# Side-chain edits in a nanobody against a MarR family regulator

The target is a bacterial MarR family transcriptional regulator.

Target sequence: MIKIKRIYESSGDGDGYRILVDRLWPRGISKGSAHIDVWMKEVAPSADLRKWFNHETEKWEEFTRLYTRELTENKPMLLDIKKLEKEHKTVTLLYGAKDTEHNQAQVLLKVLEKI

Starting nanobody, numbered sequentially rather than by an antibody scheme: EVQLLESGGGLVQAGDSLRLSCAASGRTDRIATYGWFRQAPGKEREFVAAIVLGFDETYYADSVKGRFTISRDNAKNTVYLQMNSLKPEDTAIYYCAAANYVFLRGPRRRSLYDYWGQGTQVTVSS

Here is the predicted structure of the unmutated complex.
């Protein structure tokens, strides 16, 4: 199972292996308090793509297409997440964005489900 | 592409010290974690130590804690393993490894290290 959770929500036993998928470290989160197992900053959208999107929801469909292309061009990272899911039964993708519907973790989840 | 080259292995007596070096070259700008692993004859490759860049955190296997020290020379792009109070049980091929991931809990998973050196033999006689 692959789950999505905002980094600012409470961690729980059902989260399994917890992966931060932001390029930048989230504000107000200390290393010790976050309960993050691994930070995969390179799986996040490229800096250029993130800046172009700039949380503008009218760009969501194009962002999804471009980020999906970035992910498929870097397949080893996706396979590493699938290995972690197999080992831990559950992986939780952690993100910092306020928008729970239009964020990079939603796209990453859909890509991971197809492989 | 990243290349890792270990050096400094050899034959020593129990109680001796040895310092391993790992020189990294190529696309090293994305590396977030360096690790040392070892493999004794007939055994699986096991975690020894790791250094997580950015947080300057170090991690050690229980069997080496207090005896081994991992460190990095930023200017030389080189990672070291200082091995003190060596025991015959430390005899193994020692491998340098690197990953593009920041491990915050348990950098012991060899499957997440993408880059590996060829290894250097350490033999500790009694």

Every structure and every effect on binding described here is computed, not measured.

## L112F

The first variant replaces Leu112 in the binder's CDR3, which rests against target Asp80 and Leu84, with phenylalanine. It ranks lower than the starting design. Phe112 finds no lasting contact, and binder Arg105 loses its backbone hydrogen bond to target Asp37. The ring may be too bulky for the space, disturbing the loop.

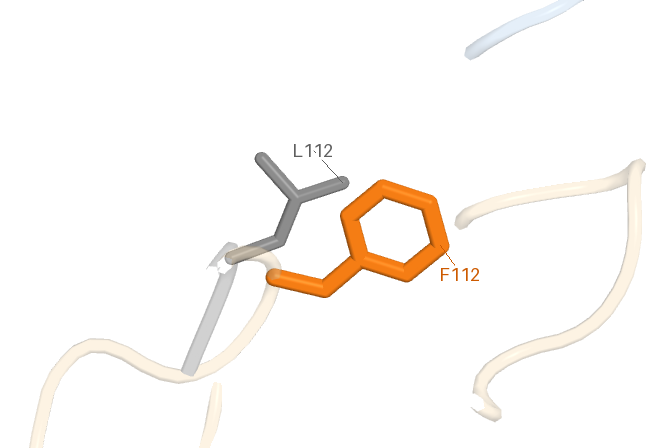
L112F, with the old binder overlaid on the new pose, shows the old side chain in gray and the new in orange, with no target residue (blue in other close-ups) near enough to draw. In every panel, a dashed line is a polar contact in that particular model; the text counts only contacts that most of the models share.

## V102Q

Glutamine replaces CDR3 Val102, which lies against target Trp39 and shares a backbone hydrogen bond with it. The edit is expected to hurt. The backbone bond survives, but the packing goes, as does that of binder Glu57 and Leu104 against target Lys31. A flexible amide probably covers the indole less well than a compact hydrocarbon.

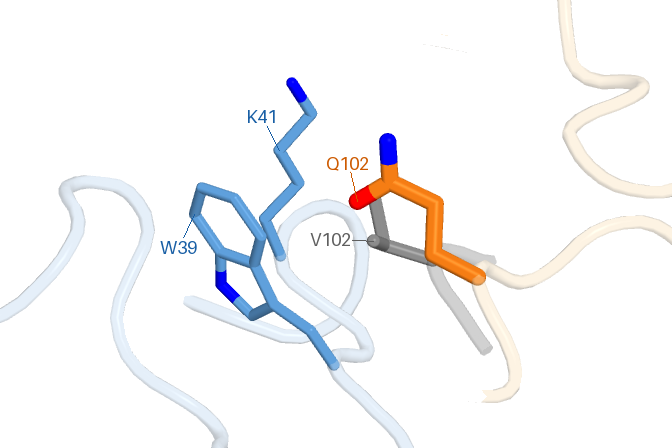
V102Q beside target Trp39 and Lys41.

## R105L

CDR3 Arg105 meets target Asp37 through packing, a salt bridge and a backbone hydrogen bond. With leucine here, the variant scores far below the starting design. It cannot be placed reliably on the target, so its contacts are unknown. Losing the positive charge opposite a carboxylate is a plausible cause.

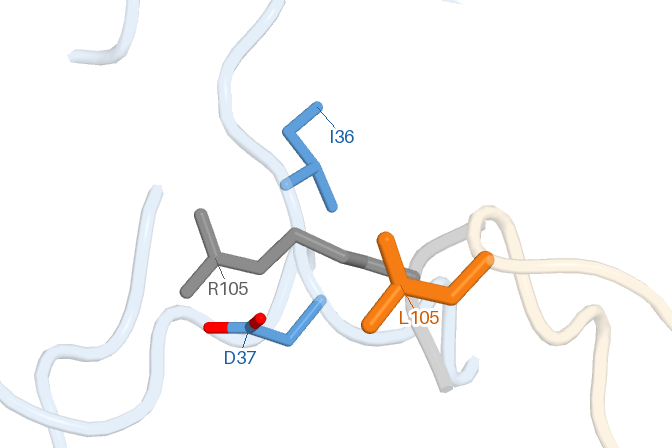
R105L beside target Ile36 and Asp37.

## F103G

Glycine replaces CDR3 Phe103, whose ring leans on target Val38. The change is predicted to be strongly deleterious, and no dependable binding mode emerges. Besides removing a contact, glycine may loosen a stretch of backbone that pairs with the target on both sides of this position.

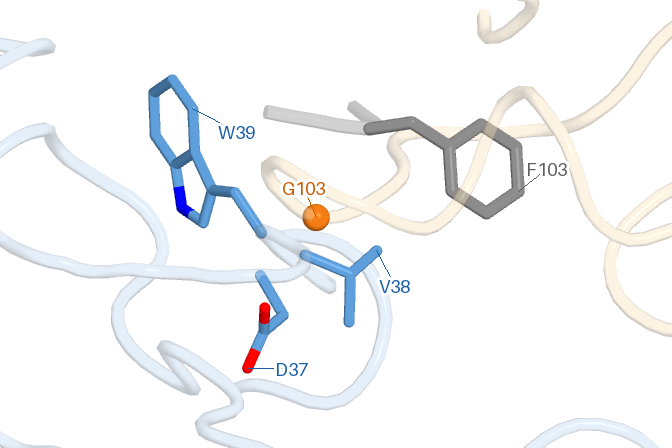
F103G overlaid on the earlier design's pose, with target Asp37, Val38 and Trp39.

## Y101N

CDR3 Tyr101 touches target Val38, Met40, Met77 and Asp80, and hydrogen-bonds to the last. The asparagine variant ranks far lower than the running best, and its placement is uncertain. Although asparagine can form hydrogen bonds, it is probably too short and polar to cover this largely hydrophobic patch.

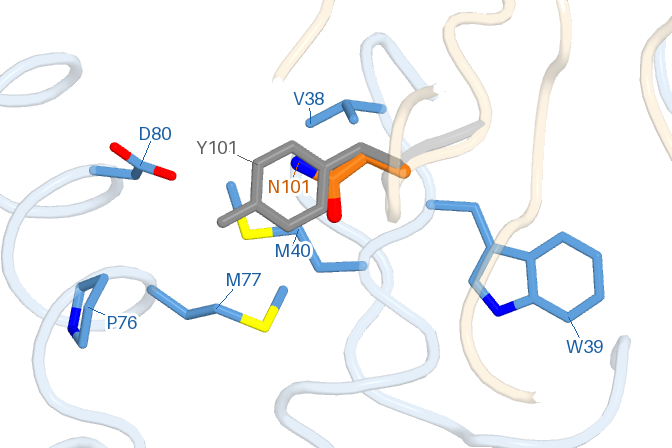
Y101N among target Val38, Met40, Met77 and Asp80.

## V102P

Proline takes the place of binder Val102, the backbone partner and packing neighbor of target Trp39. This variant underperforms in silico and yields no trustworthy complex. Proline lacks an amide hydrogen and restricts the chain's geometry, either of which could upset the backbone pairing.

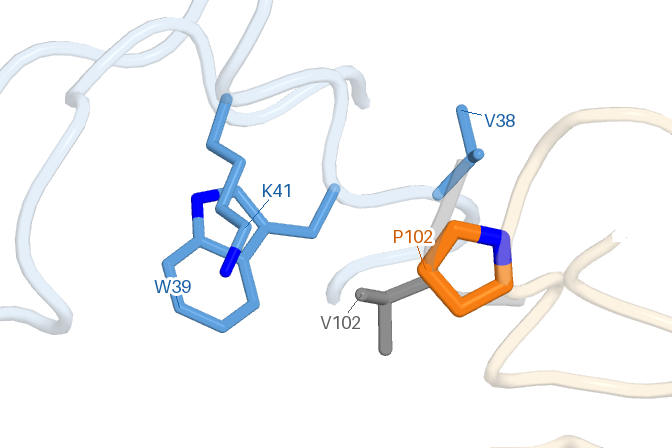
V102P near target Val38, Trp39 and Lys41.

## L104R

CDR3 Leu104 nestles among target Trp25, Lys31 and Ile36, while its backbone bonds to that of target Asp37. Arginine here is expected to hurt greatly. The modelled arrangement is unreliable, but a long cation seems ill suited to a nonpolar site bordered by a lysine.

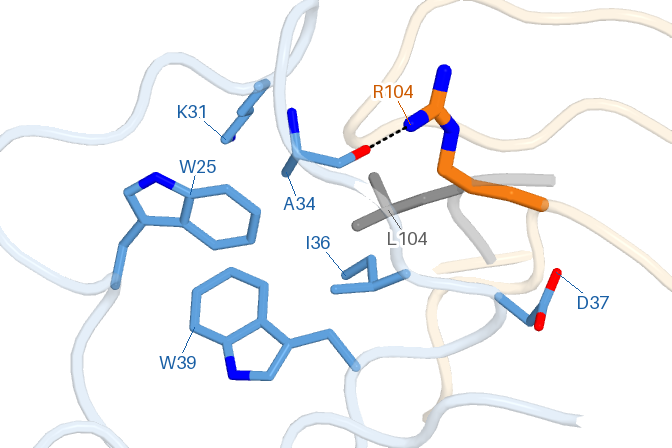
L104R among target Trp25, Lys31, Ile36 and Asp37.

## F55Y

This edit adds a hydroxyl to Phe55 in the binder's CDR2, which sits against target Trp25, Lys31 and Trp39. The variant scores far below the running best, still the starting design. No credible pose is available to explain so large an effect. Possibly the hydroxyl is crowded, or buried without a partner.

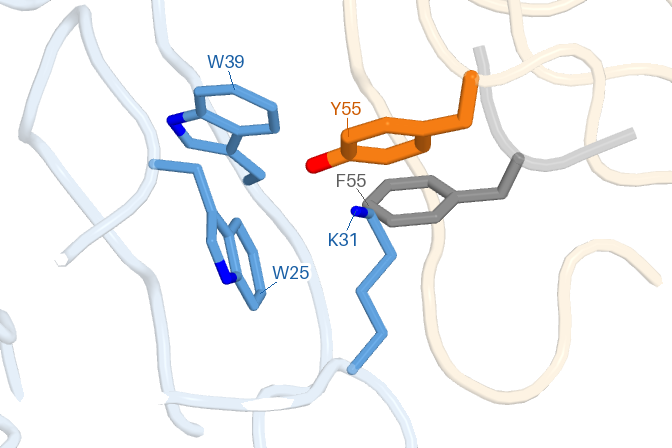
F55Y with target Trp25, Lys31 and Trp39.

## R109D

Aspartate reverses the charge of CDR3 Arg109, which forms a salt bridge with target Glu87 and both touches and hydrogen-bonds to target His88. The variant outperforms the starting design in silico and becomes the running best.

Asp109 gives up those contacts and lies near the like charge of Glu87. Binder Ser111 gains a hydrogen bond to that glutamate, while binder Arg30 stops packing against target Glu42. The new bond may compensate in part, but the contacts do not readily explain the gain.

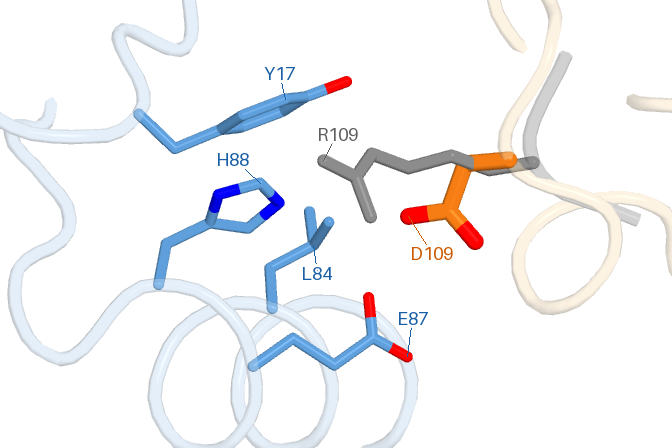
R109D near target Tyr17, Leu84, Glu87 and His88.

## R105K

In the R109D design, binder Arg105 touches target His35 and Ile36 while keeping its ties to Asp37. Substituting lysine is predicted to be neutral, so arginine stays. Lys105 retains the backbone bond and contact with His35 and Asp37, but not the salt bridge. Binder Arg30 gains one with target Glu42, which may offset the loss.

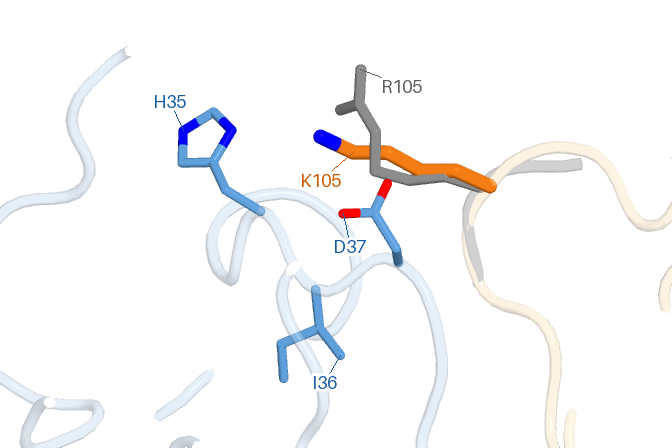
R105K alongside target His35, Ile36 and Asp37.

## F103I

Isoleucine replaces binder Phe103, which still rests on target Val38. The variant ranks higher, and the running best becomes R109D+F103I.

Ile103 only grazes target Asp37 and Val38. Elsewhere, binder Arg30 gains contact with target Glu42 and a hydrogen bond to Asn74, and binder Asn100 takes over from Tyr101 against target Met77. Binder Tyr101 and Ser111 lose their hydrogen bonds to target Asp80 and Glu87, respectively. The benefit may be indirect, since a β-branched residue favors the extended backbone suited to pairing.

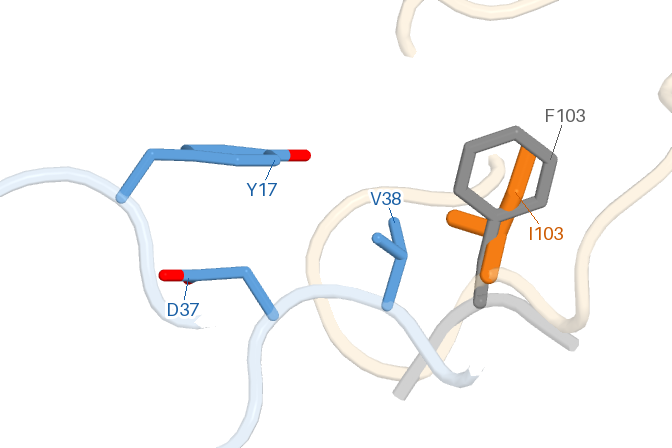
F103I near target Tyr17, Asp37 and Val38.

## E57K

CDR2 Glu57 lies against target Lys31 and forms a salt bridge with it. Switching to lysine is predicted to be deleterious. Lys57 has no stable partner, and binder Leu104 loses contact with target Trp25, although Tyr101 regains its earlier contacts. Turning attraction to Lys31 into repulsion is the likely cost.

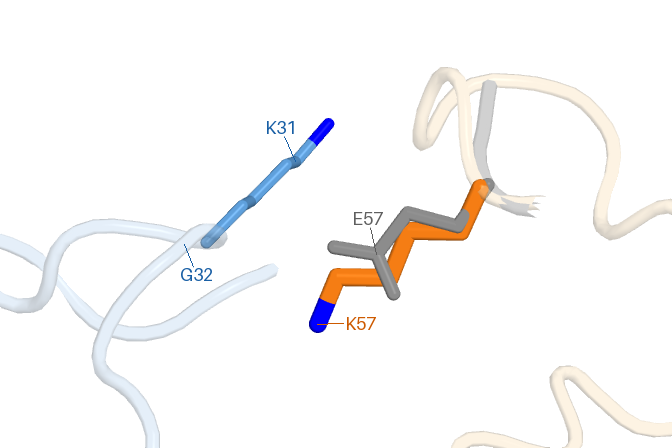
E57K, with the old binder overlaid on the new pose, near target Lys31 and Gly32.

## D114S

Serine replaces CDR3 Asp114, which forms a salt bridge with target Lys83 but also lies close to target Asp80. The edit is expected to help, and R109D+F103I+D114S becomes the running best. Ser114 hydrogen-bonds to Asp80. Exchanging repulsion for this bond apparently outweighs the lost salt bridge.

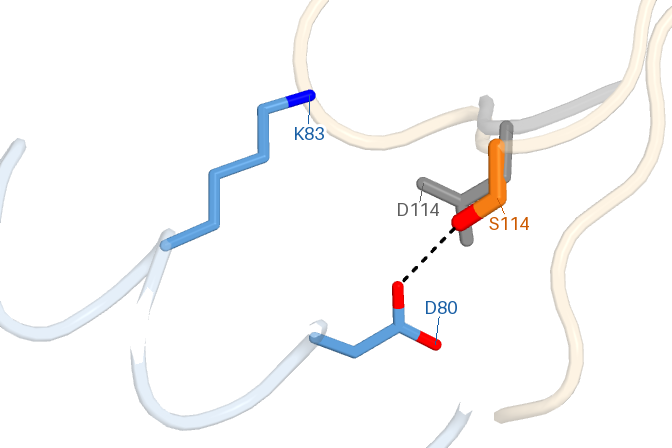
D114S with target Asp80 and Lys83.

## F55L

Leucine replaces binder Phe55, the ring adjoining target Trp25, Lys31 and Trp39. The variant scores below the running best. Leu55 reaches only Lys31, which in turn loses its salt bridge to binder Glu57 and its contact with binder Leu104. Hydrophobicity alone seems insufficient without a ring to span both tryptophans.

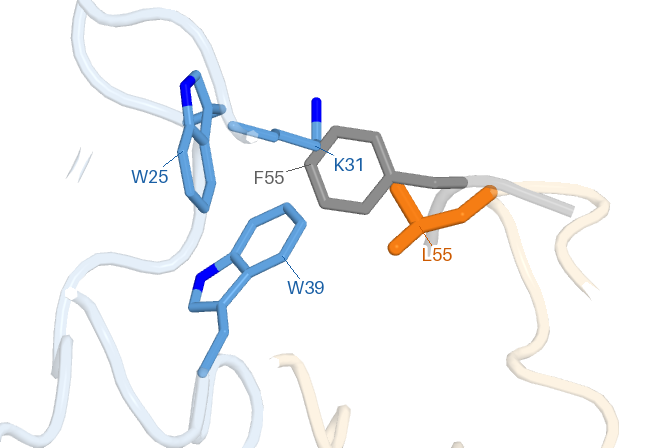
F55L with target Trp25, Lys31 and Trp39.

## Y101F

This edit removes the hydroxyl from binder Tyr101, which now touches target Val38, Met40 and Asp80. The variant ranks about level with the running best, and tyrosine is retained. Phe101 keeps the same neighbors. Together with the asparagine result, this suggests that the ring matters more than the hydroxyl.

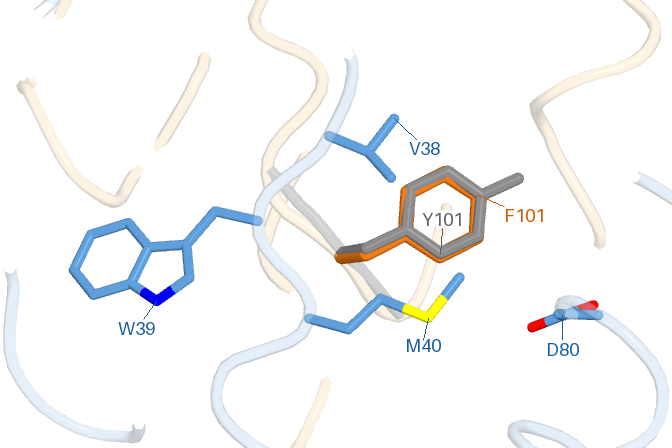
Y101F among target Val38, Trp39, Met40 and Asp80.

## L104D

Aspartate replaces binder Leu104, which contacts target Trp25, Lys31 and Ile36 and the backbone of Asp37. The variant underperforms in silico by a wide margin, with no well-defined complex. Since both charges fare poorly here, the site probably needs nonpolar bulk, despite the nearby lysine.

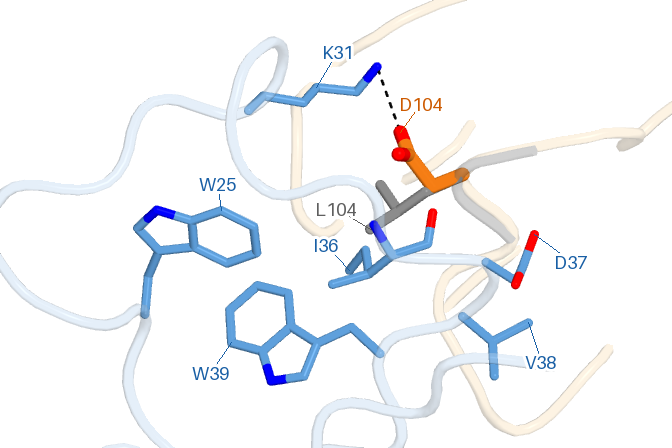
L104D among target Trp25, Lys31, Ile36 and Asp37.

## R105K on R109D+F103I+D114S

Lysine again replaces binder Arg105, whose packing, salt bridge and backbone bond now all involve target Asp37. The edit is predicted to be neutral and is not carried forward. Lys105 loses the salt bridge, keeps the other contacts and adds target His35. Given the leucine result, a long cationic side chain may matter more than that particular bridge.

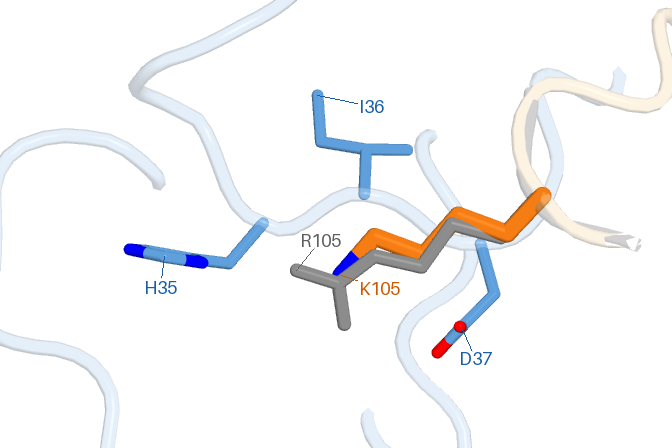
R105K in this background, with target His35, Ile36 and Asp37.

## V102I

Isoleucine adds a carbon to binder Val102, which still lies against target Trp39 and bonds to its backbone. The variant scores about the same as the running best, so valine stays. Both interactions persist, probably because isoleucine shares the branched, nonpolar shape that glutamine and proline do not offer.

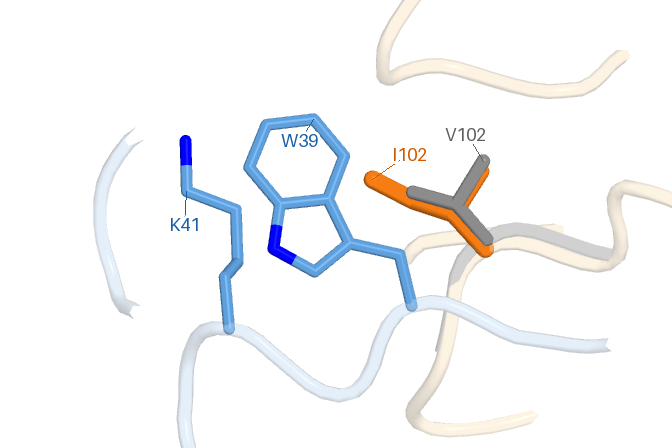
V102I beside target Trp39 and Lys41.

## The final design

The best design overall is R109D+F103I+D114S. It ranks far higher than the start, and its interface is predicted with confidence.

Final sequence: EVQLLESGGGLVQAGDSLRLSCAASGRTDRIATYGWFRQAPGKEREFVAAIVLGFDETYYADSVKGRFTISRDNAKNTVYLQMNSLKPEDTAIYYCAAANYVILRGPRDRSLYSYWGQGTQVTVSS

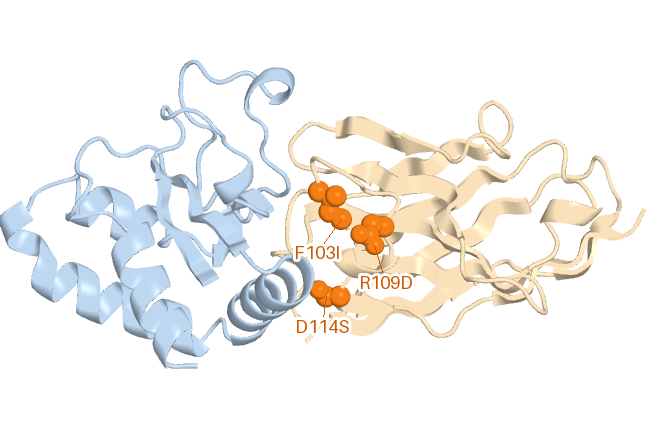
The final complex, with the target pale blue, the binder pale orange and the side chains that differ from the start as orange spheres.

## What this target wants from a binder

The predictions favor a CDR3 whose backbone pairs with target Asp37 and Trp39. Along that stretch, they prefer an aromatic ring at binder position 101, valine or isoleucine at 102, isoleucine over phenylalanine at 103, leucine at 104, and arginine or lysine at 105. In CDR2, they favor Phe55 against target Trp25 and Trp39, and Glu57 opposite target Lys31.

Later in CDR3, leucine is preferred to phenylalanine at 112, and a small neutral hydrogen-bond donor at 114 suits target Asp80. Aspartate outranks arginine at 109 for unclear reasons, so a modelled salt bridge is not always worth keeping.

The predictions disfavor charge at binder position 104, a short polar residue at 101, glutamine or proline at 102, glycine at 103, leucine at 105 and a positive charge at 57. At 55, they penalize both removing the ring and adding a hydroxyl to it.